User: The target is a bacterial transglycosylase SLT domain-containing protein.
Target sequence: MLGALLVIDAPPVHFERGQGVVTTDEEVAATRIAVGAALRAHLRDRRSALSEEETERVIEAVLRSSRRYELDPYLVTAVLIVESDARPWAESGKGAIGLMQVMPHMAEKLPISGNLATIESNVEAGCFILADNIRRLGEARGISSYFWGRRIRGVAYLQKVQRARERVRAARAG
Starting antibody Fv, numbered sequentially along each chain (H: heavy, L: light, target residues unprefixed): VH: QVQLVQSGAEVKKPGASVKVSCKAFGYTFTRARLHWVRQAPGQGLEWVGWIVPLLGITRYAQKFQGRVTMTRDTSISTAYMELSRLRSDDTAVYYCARAESLVLYWTVSWGQGTMVTVSS VL: DIQMTQSPSSVSASVGDRVTIACQASQYVDGDLNWYQQRPGKAPQLLIYKASSLQSGVPSRFSGSGSGTDFTLTINSLQPEDFATYYCQQDYGAYDTFGGGTKLEIK

Folding the sequences together gives this model.
């Protein structure tokens, strides 16, 4: 139910970035396979308790929200892995919640409906923030700012995300 | 060079409605929230609400719920605020103001204001 | 709604003085507190965002501090152009709110 409410009040989003890559049905299928393969490999490596049903929901949420906010789905998968180890139940010591580690008070101010604790709403909230960061700052600084906020004080987070992203892309080729 | 240009002053009778426009220049209209803030003569600033032009999603201060409607037309980079069932205490200057971004909420550019006078 | 209380409501000071304006939130707002200047007959202008960050183009004699519920705006070496009304505003909660304003009169 909450996932349906998320879509009702949120029409398609058109960010003013440059021209995107034309996406064919074959490219969408290949991306789903790569995201799924990378995610399942990570979950297996970590001996995760995430169910297959939940795993499919994560894959679908990544594909939907990355398309909606014009993000690279391999980047979104990488951030999700780095932030929460792909665990929807993750909560940080400072109260960040879920797959994309979104702060609850941040979510109250976002135009994203739905419960932040759900897979779908959490991924969409994180993608909304990440996309806004990237449009303001460019990709590298936008990714870094997801962790650092206003003052970027190092490159370790960006490097970690980019390494994870490369692994996701490699799953497409294999 | 960001500029918000508002429609002209309005004089209305109690019970009428008013619609104020705000046209944006010098930035991508869908990349930032737009706020509406009013100021009665000799009084302080009062937040009316915001709209996210990208999505058309709004939030209104509780005091205005049921009387205010905020809309936009992204094809002409213009936001609108309509206030209905006007009363004399709705007499104020109404400002539109652009937030820094969609998630950075402080307002960095303000329109010139639109005086709305409600009198019999 | 989060209530914002400013004090004093007005202050008179001389050019060159240091002026401090206080703003108190009725509940926790972290550092999500902004300061605006409004000169007579003009729209407000942003001075300080996120409690202490100086907006581009604002003179360094302006500074902000505080977190949680208690915040201050300080003007060092007051100038004649600083005659204005100053507003704090929180953007932490679901609904933004402004303080009642502080009118600064020079002389």
């Amino acid at each position: 139910m909450l996932g349906a409410l998320l879509v009702i009040d949120a029409p398609p989003v058109h960010f003013e970035r440059g021209q995107g890559v034309v996406t064919t049905d074959e490219e969408v299928a290949a991306t789903r396979i790569a995201v799924g393969a990378a995610l399942r490999a990570h979950l297996r490596d970590r001996r995760s308790a995430l169910s297959e049903e939940e795993t499919e929901r994560v894959i679908e949420a990544v594909l939907r929200s990355s398309r909606r906010y014009e993000l690279d789905p391999y980047l979104v998968t990488a951030v999700l892995i780095v932030e929460s180890d792909a665990r929807p139940w993750a909560e940080s010591g400072k109260g960040a919640i879920g797959l994309m580690q979104v702060m609850p008070h941040m979510a109250e101010k976002l135009p994203i409906s739905g419960n932040l604790a759900t897979i779908e709403s959490n991924v969409e909230a994180g993608c909304f923030i990440l996309a806004d960061n990237i449009r303001r700052l460019g990709e590298a600084r936008g990714i870094s700012s997801y962790f650092w906020g206003r003052r970027i004080r190092g490159v370790a987070y960006l490097q970690k995300v980019q390494r994870a992203r490369e692994r996701v892309r490699a799953a497409r080729a294999g | 060079q960001v500029q918000l240009v508002q429609s002209g002053a309005e004089v209305k009778k109690p019970g009428a409605s008013v619609k104020v426009s705000c046209k944006a220049f010098g930035y991508t209209f869908t990349r930032a929230r737009l706020h509406w803030v009013r100021q009665a003569p000799g009084q302080g600033l009062e937040w009316v609400g915001w709209i996210v032009p990208l999505l058309g999603i709004t939030r209104y201060a509780q005091k205005f719920q049921g009387r205010v409607t905020m809309t936009r037309d992204t094809s002409i980079s213009t936001a609108y605020m309509e206030l209905s069932r006007l009363r004399s205490d709705d007499t104020a200057v109404y400002y539109c103001a652009r937030a820094e971004s969609l998630v950075l909420y402080w307002t960095v550019s303000w329109g010139q204001g639109t005086m709305v006078t409600v009198s019999s | 709604d989060i209530q914002m209380t400013q004090s004093p409501s007005s202050v008179s000071a001389s050019v060159g003085d240091r002026v401090t304006i206080a703003c108190q939130a009725s509940q926790y707002v972290d550092g999500d507190l902004n300061w605006y200047q409004q000169r007579p007959g003009k729209a407000p202008q942003l001075l300080i965002y996120k409690a202490s960050s100086l907006q581009s183009g604002v003179p360094s004699r302006f500074s902000g501090s505080g977190s949680g519920t208690d915040f201050t705006l300080t003007i060092n070496s007051l100038q004649p152009e600083d005659f204005a009304t100053y507003y704090c505003q929180q953007d932490y909660g679901a609904y933004d709110t402004f303080g009642g304003g502080t009118k600064l009169e020079i002389k």

Advisor: Every structure and effect on binding here is a computed prediction, not a measurement.

User: The first mutant combines H:L102I and L:D32T. H:Leu102 in CDR-H3 rests against the target's Phe128, and L:Asp32 in CDR-L1 forms a salt bridge with Lys109. Is the pair likely to strengthen binding?

Advisor: No, it is predicted to weaken it greatly, so the starting design remains the incumbent. The mutant cannot be placed reliably on the target. Moving the leucine's branch point may spoil its fit, and threonine cannot supply the charge, but the two effects are inseparable here.

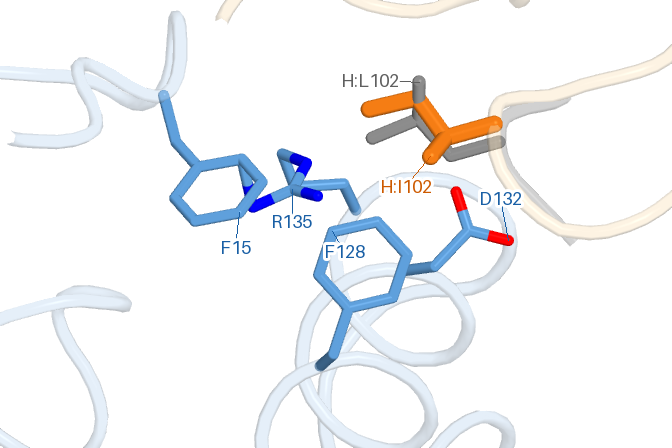
H:L102I laid onto the earlier pose near Phe128 and Asp132, with the old side chain gray, the new one orange and target residues blue. Here and below, any dashes link polar atoms that lie close in one sampled model; the text goes by what most predictions agree on, which may be fewer bonds.

User: H:Ser101 in CDR-H3 hydrogen-bonds to Asp132 and touches Arg136. Does H:S101Y weaken or strengthen binding?

Advisor: It weakens predicted binding sharply, and no dependable pose emerges. A small hydroxyl side chain suits a close approach to Asp132, where a tyrosine ring probably lacks room.

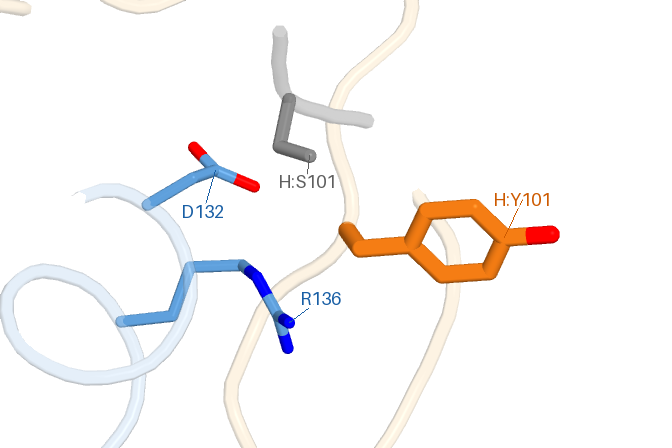
H:S101Y laid onto the earlier pose beside Asp132 and Arg136.

User: H:Ile57 in CDR-H2 lies against Pro111. Where does H:I57K stand relative to the incumbent?

Advisor: Far ahead in the predictions, and it becomes the incumbent. Lysine keeps the Pro111 contact and adds a hydrogen bond to Ser113. Elsewhere, H:Leu54 gains contact with Tyr69, and L:Tyr92 a backbone hydrogen bond to His105. Lysine probably suits this target loop because its hydrocarbon stem can cover the proline while its amine reaches a polar partner.

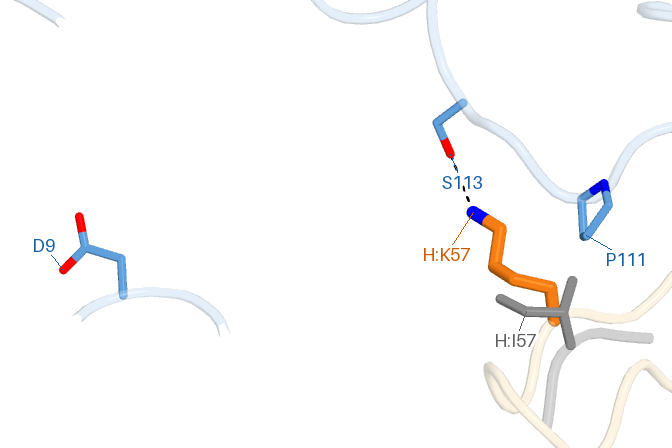
H:I57K with the target's Pro111 and Ser113.

User: H:Arg59 in CDR-H2 hydrogen-bonds to the backbone of Glu108. Would the antibody bind better or worse after H:R59N?

Advisor: Worse, according to the prediction. Asparagine makes no lasting target contact, and H:Trp50 comes away from Pro111. The shorter side chain probably cannot reach the backbone that arginine holds.

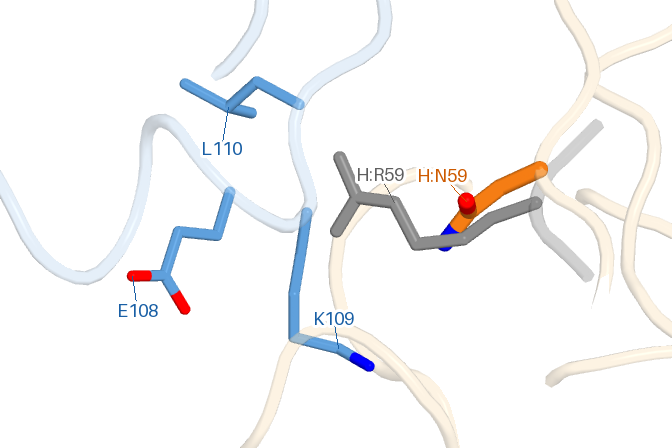
H:R59N near Glu108, Lys109 and Leu110.

User: L:Asp96 in CDR-L3 has no consistent contact with the target. Is L:D96S harmful or helpful?

Advisor: Very harmful, as modelled, leaving no trustworthy pose. Direct contacts do not explain this. The aspartate might support the loop's shape or provide favorable charge near Lys109.

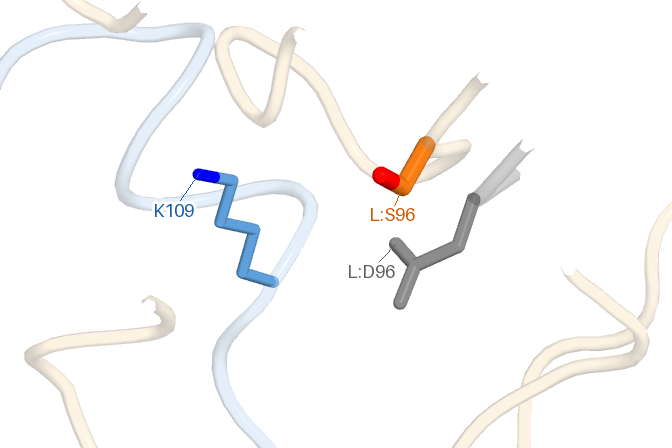
L:D96S with the target's Lys109.

User: H:Leu54 in CDR-H2 sits against Tyr69. Does binding get worse or better with H:L54K?

Advisor: Much worse is the prediction, and the mutant's placement is uncertain. Leucine offers the aromatic ring a nonpolar surface, whereas lysine probably brings a charge that is costly to bury there.

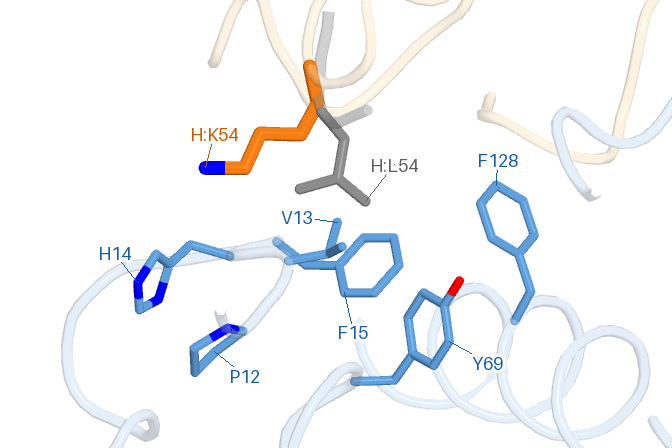
H:L54K among Val13, Phe15, Tyr69 and Phe128.

User: Back at H:Arg59, with its hydrogen bond to the Glu108 backbone, is H:R59E likely to strengthen binding?

Advisor: No, it is expected to weaken it severely. Glutamate finds no stable partner. H:Trp50 loses Pro111, H:Lys57 its bond to Ser113, and H:Ser101 its contact with Arg136. Both replacements give up the arginine's bond, but glutamate may also repel Glu108, which would account for its faring worse than asparagine.

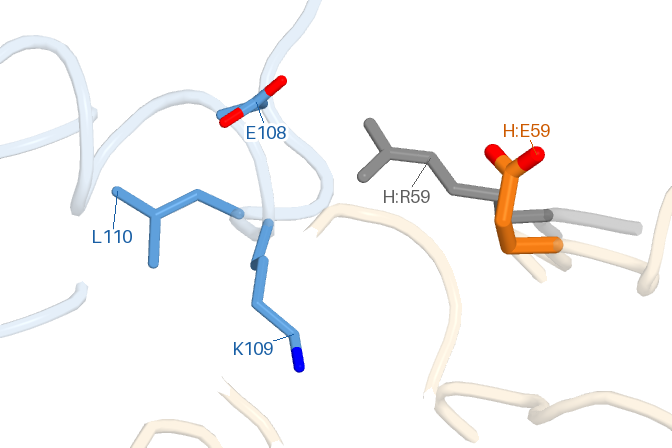
H:R59E near Glu108, Lys109 and Leu110.

User: In the incumbent, L:Asp32 only grazes His105. Does L:D32Y weaken or strengthen binding?

Advisor: It weakens computed binding greatly. Tyrosine does settle against His105, but the antibody shifts, separating H:Trp50 from Pro111, H:Leu54 from Tyr69 and H:Ser101 from Arg136. Accommodating the ring seems to cost packing across the interface, and removing a negative charge near Lys109 may add to that.

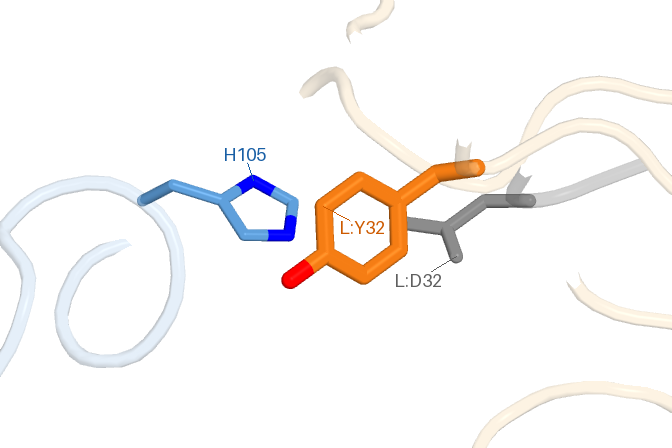
L:D32Y beside His105.

User: H:Arg31 in CDR-H1 touches Arg135, putting two positive charges close together. Where does H:R31S stand relative to the incumbent?

Advisor: Ahead in predicted binding, so the incumbent now carries H:I57K and H:R31S. Serine still touches Arg135. The likely benefit is relief from charge repulsion while the contact is preserved.

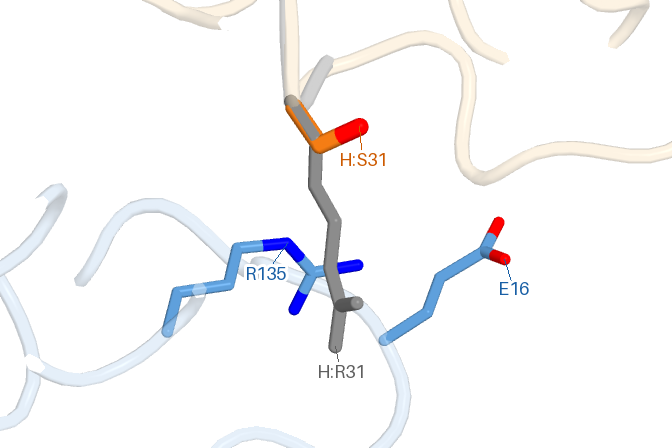
H:R31S with Glu16 and Arg135.

User: Neither H:Thr107 in CDR-H3 nor L:Gly31 in CDR-L1 holds a contact with the target. Would the antibody bind better or worse after H:T107F and L:G31D together?

Advisor: Better, the prediction says, and both swaps join the incumbent. Neither new residue engages the target consistently, so contacts leave the gain unexplained. Loop support or longer-range electrostatics could contribute, but neither swap can be credited alone.

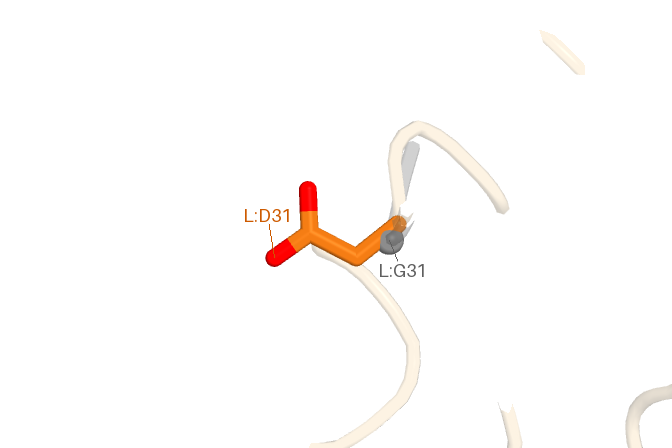
L:G31D, with no target residue close enough to be drawn.

User: L:Tyr92 in CDR-L3 leans on His105 and makes a backbone hydrogen bond to it. Is L:Y92P harmful or helpful?

Advisor: It is predicted to be very harmful, with no credible bound arrangement. Proline removes the aromatic ring, lacks a backbone NH and restricts the loop's shape, so it could disrupt both interactions at once.

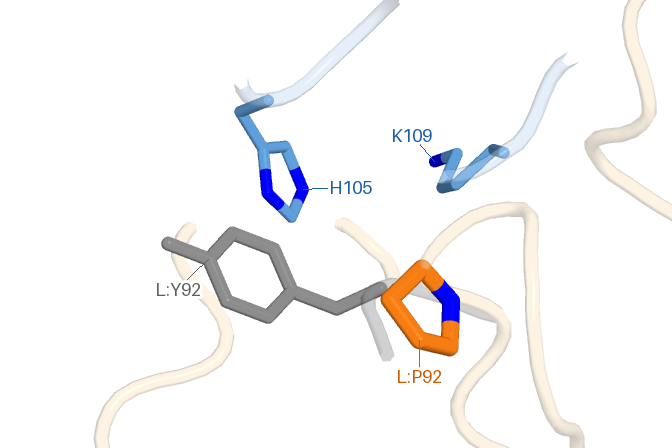
L:Y92P laid onto the earlier pose near His105 and Lys109.

User: H:Leu54 now touches Val13, Phe15 and Tyr69, while H:Val103 in CDR-H3 nestles against Phe128, Ile129 and Asp132. Does binding get worse or better with H:L54N plus H:V103S?

Advisor: Far worse, as computed. H:Asn54 touches Gly3 instead, and H:Ser103 contacts Asp132 with side-chain and backbone hydrogen bonds but leaves Phe128 and Ile129. H:Leu55 also loses Phe128, L:Lys50 loses Arg150, and the incumbent's salt bridge from L:Asp32 to Lys109 breaks. The new hydrogen bonds apparently cannot repay the lost nonpolar packing, though each swap's share is unknown.

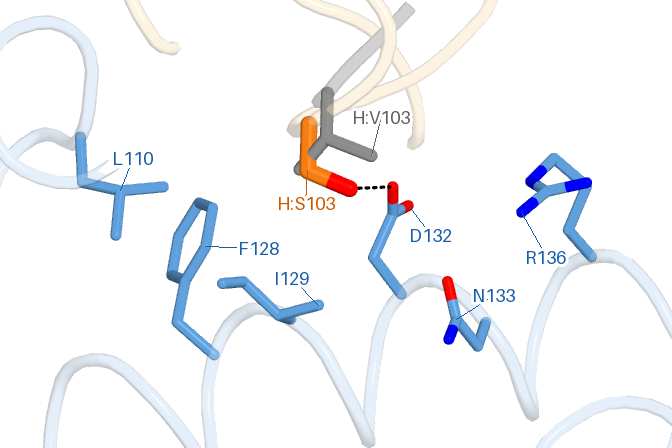
H:V103S among Phe128, Ile129 and Asp132.

User: H:Tyr105 in CDR-H3 lies along Lys109. Where does H:Y105W stand relative to the incumbent?

Advisor: About level in the predictions, so the incumbent keeps its tyrosine. Tryptophan retains Lys109 and adds Met106, while H:Leu54 loses Tyr69 and L:Asp32 its salt bridge. Either ring seems able to cover the lysine's stem, and the gains and losses may cancel.

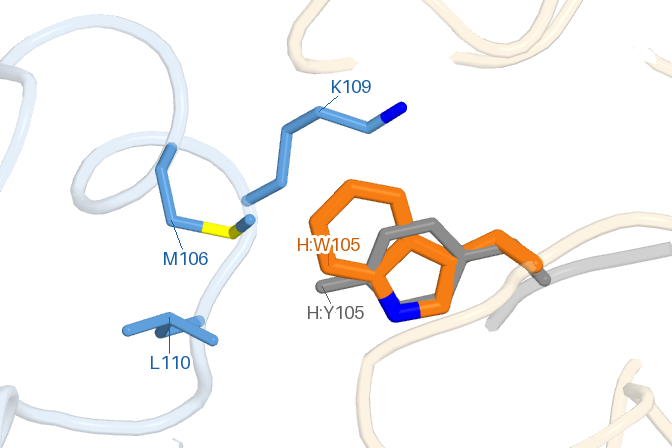
H:Y105W with Met106, Lys109 and Leu110.

User: H:Leu104 in CDR-H3 rests on Arg136. Is H:L104S likely to strengthen binding?

Advisor: No, modelled binding falls steeply. Serine has no persistent target contact. H:Val103 picks up Leu110, but H:Leu54 loses Tyr69, H:Leu55 loses Phe128, and L:Tyr92 its backbone bond to His105. Leucine probably steadies the interface by covering the hydrocarbon part of Arg136, which serine is too small and polar to do.

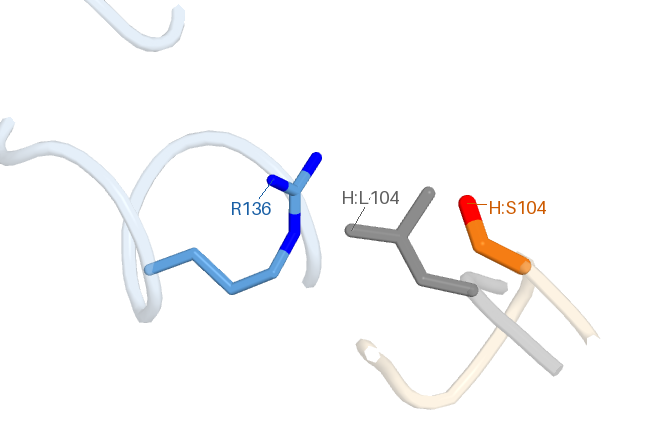
H:L104S beside Arg136.

User: H:Ser31 touches Arg135, and H:Leu104 touches Arg136. Does combining H:S31R with H:L104I weaken or strengthen binding?

Advisor: It weakens predicted binding markedly. Both contacts persist, but H:Arg31 again brings like charges together. H:Leu54 loses Val13 and Tyr69, and H:Ser101 loses Arg136. The earlier single swap at H:31 suggests that repulsion contributes, while isoleucine's own effect is not isolated.

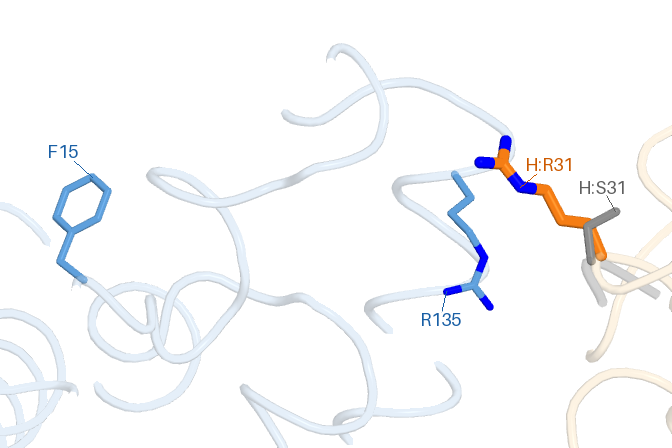
H:S31R with Phe15 and Arg135.

User: H:Thr28 in CDR-H1 contacts Glu16, and H:Ser101 hydrogen-bonds to Asp132 while touching Arg136. Where does H:T28S with H:S101T stand relative to the incumbent?

Advisor: Far behind in the predictions, without a reliable pose. Both swaps keep a hydroxyl, yet an added methyl at H:101 may crowd the target helix, as tyrosine might. Losing the methyl at H:28 could matter too.

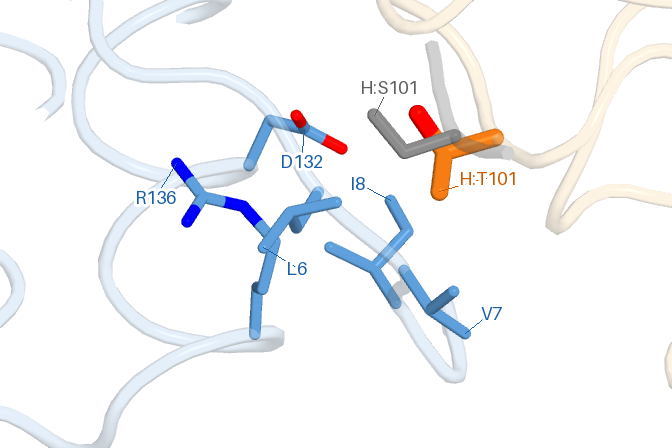
H:S101T near Asp132 and Arg136.

User: Which design comes out best overall?

Advisor: The one carrying H:R31S, H:I57K, H:T107F and L:G31D. It is predicted to bind far better than the start, and its interface is modelled with confidence.
Its sequence: VH: QVQLVQSGAEVKKPGASVKVSCKAFGYTFTSARLHWVRQAPGQGLEWVGWIVPLLGKTRYAQKFQGRVTMTRDTSISTAYMELSRLRSDDTAVYYCARAESLVLYWFVSWGQGTMVTVSS VL: DIQMTQSPSSVSASVGDRVTIACQASQYVDDDLNWYQQRPGKAPQLLIYKASSLQSGVPSRFSGSGSGTDFTLTINSLQPEDFATYYCQQDYGAYDTFGGGTKLEIK

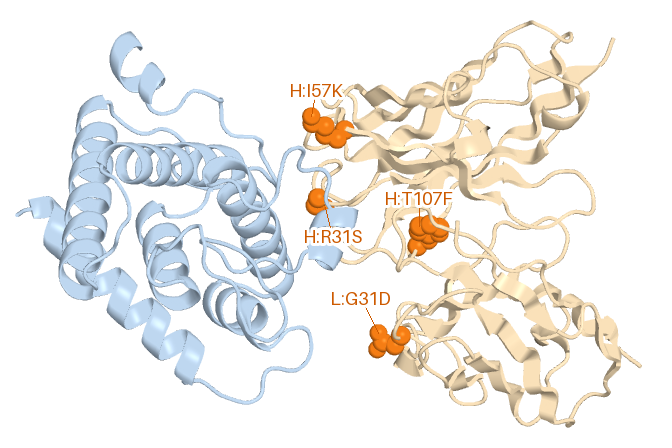
The final complex, with the target pale blue, the antibody pale orange and side chains that differ from the start as orange spheres.

User: What does this target want from a binder?

Advisor: The predictions favor a nonpolar core: H:Leu102 and H:Val103 around Phe128, H:Leu54 against Val13, Phe15 and Tyr69, and H:Leu104 along Arg136. H:Trp50, H:Val52, H:Leu55 and H:Lys57 surround Pro111. Lysine is preferred to isoleucine at H:57, although its Ser113 bond does not persist in the final model.

Around that core, they favor a small H:Ser101 for Asp132, a long H:Arg59 for the Glu108 backbone, neutral H:Ser31 beside Arg135, and L:Tyr92 on His105. Lys109 is held by H:Arg33, L:Asp32, L:Asp91 and an aromatic ring at H:105. L:Asp96 and the pair of H:Phe107 and L:Asp31 are favored despite lacking steady contacts.

The predictions argue against positive charge beside Arg135, polar replacements in the core, shorter or acidic residues at H:59, bulk at H:101 or L:32, and proline at L:92.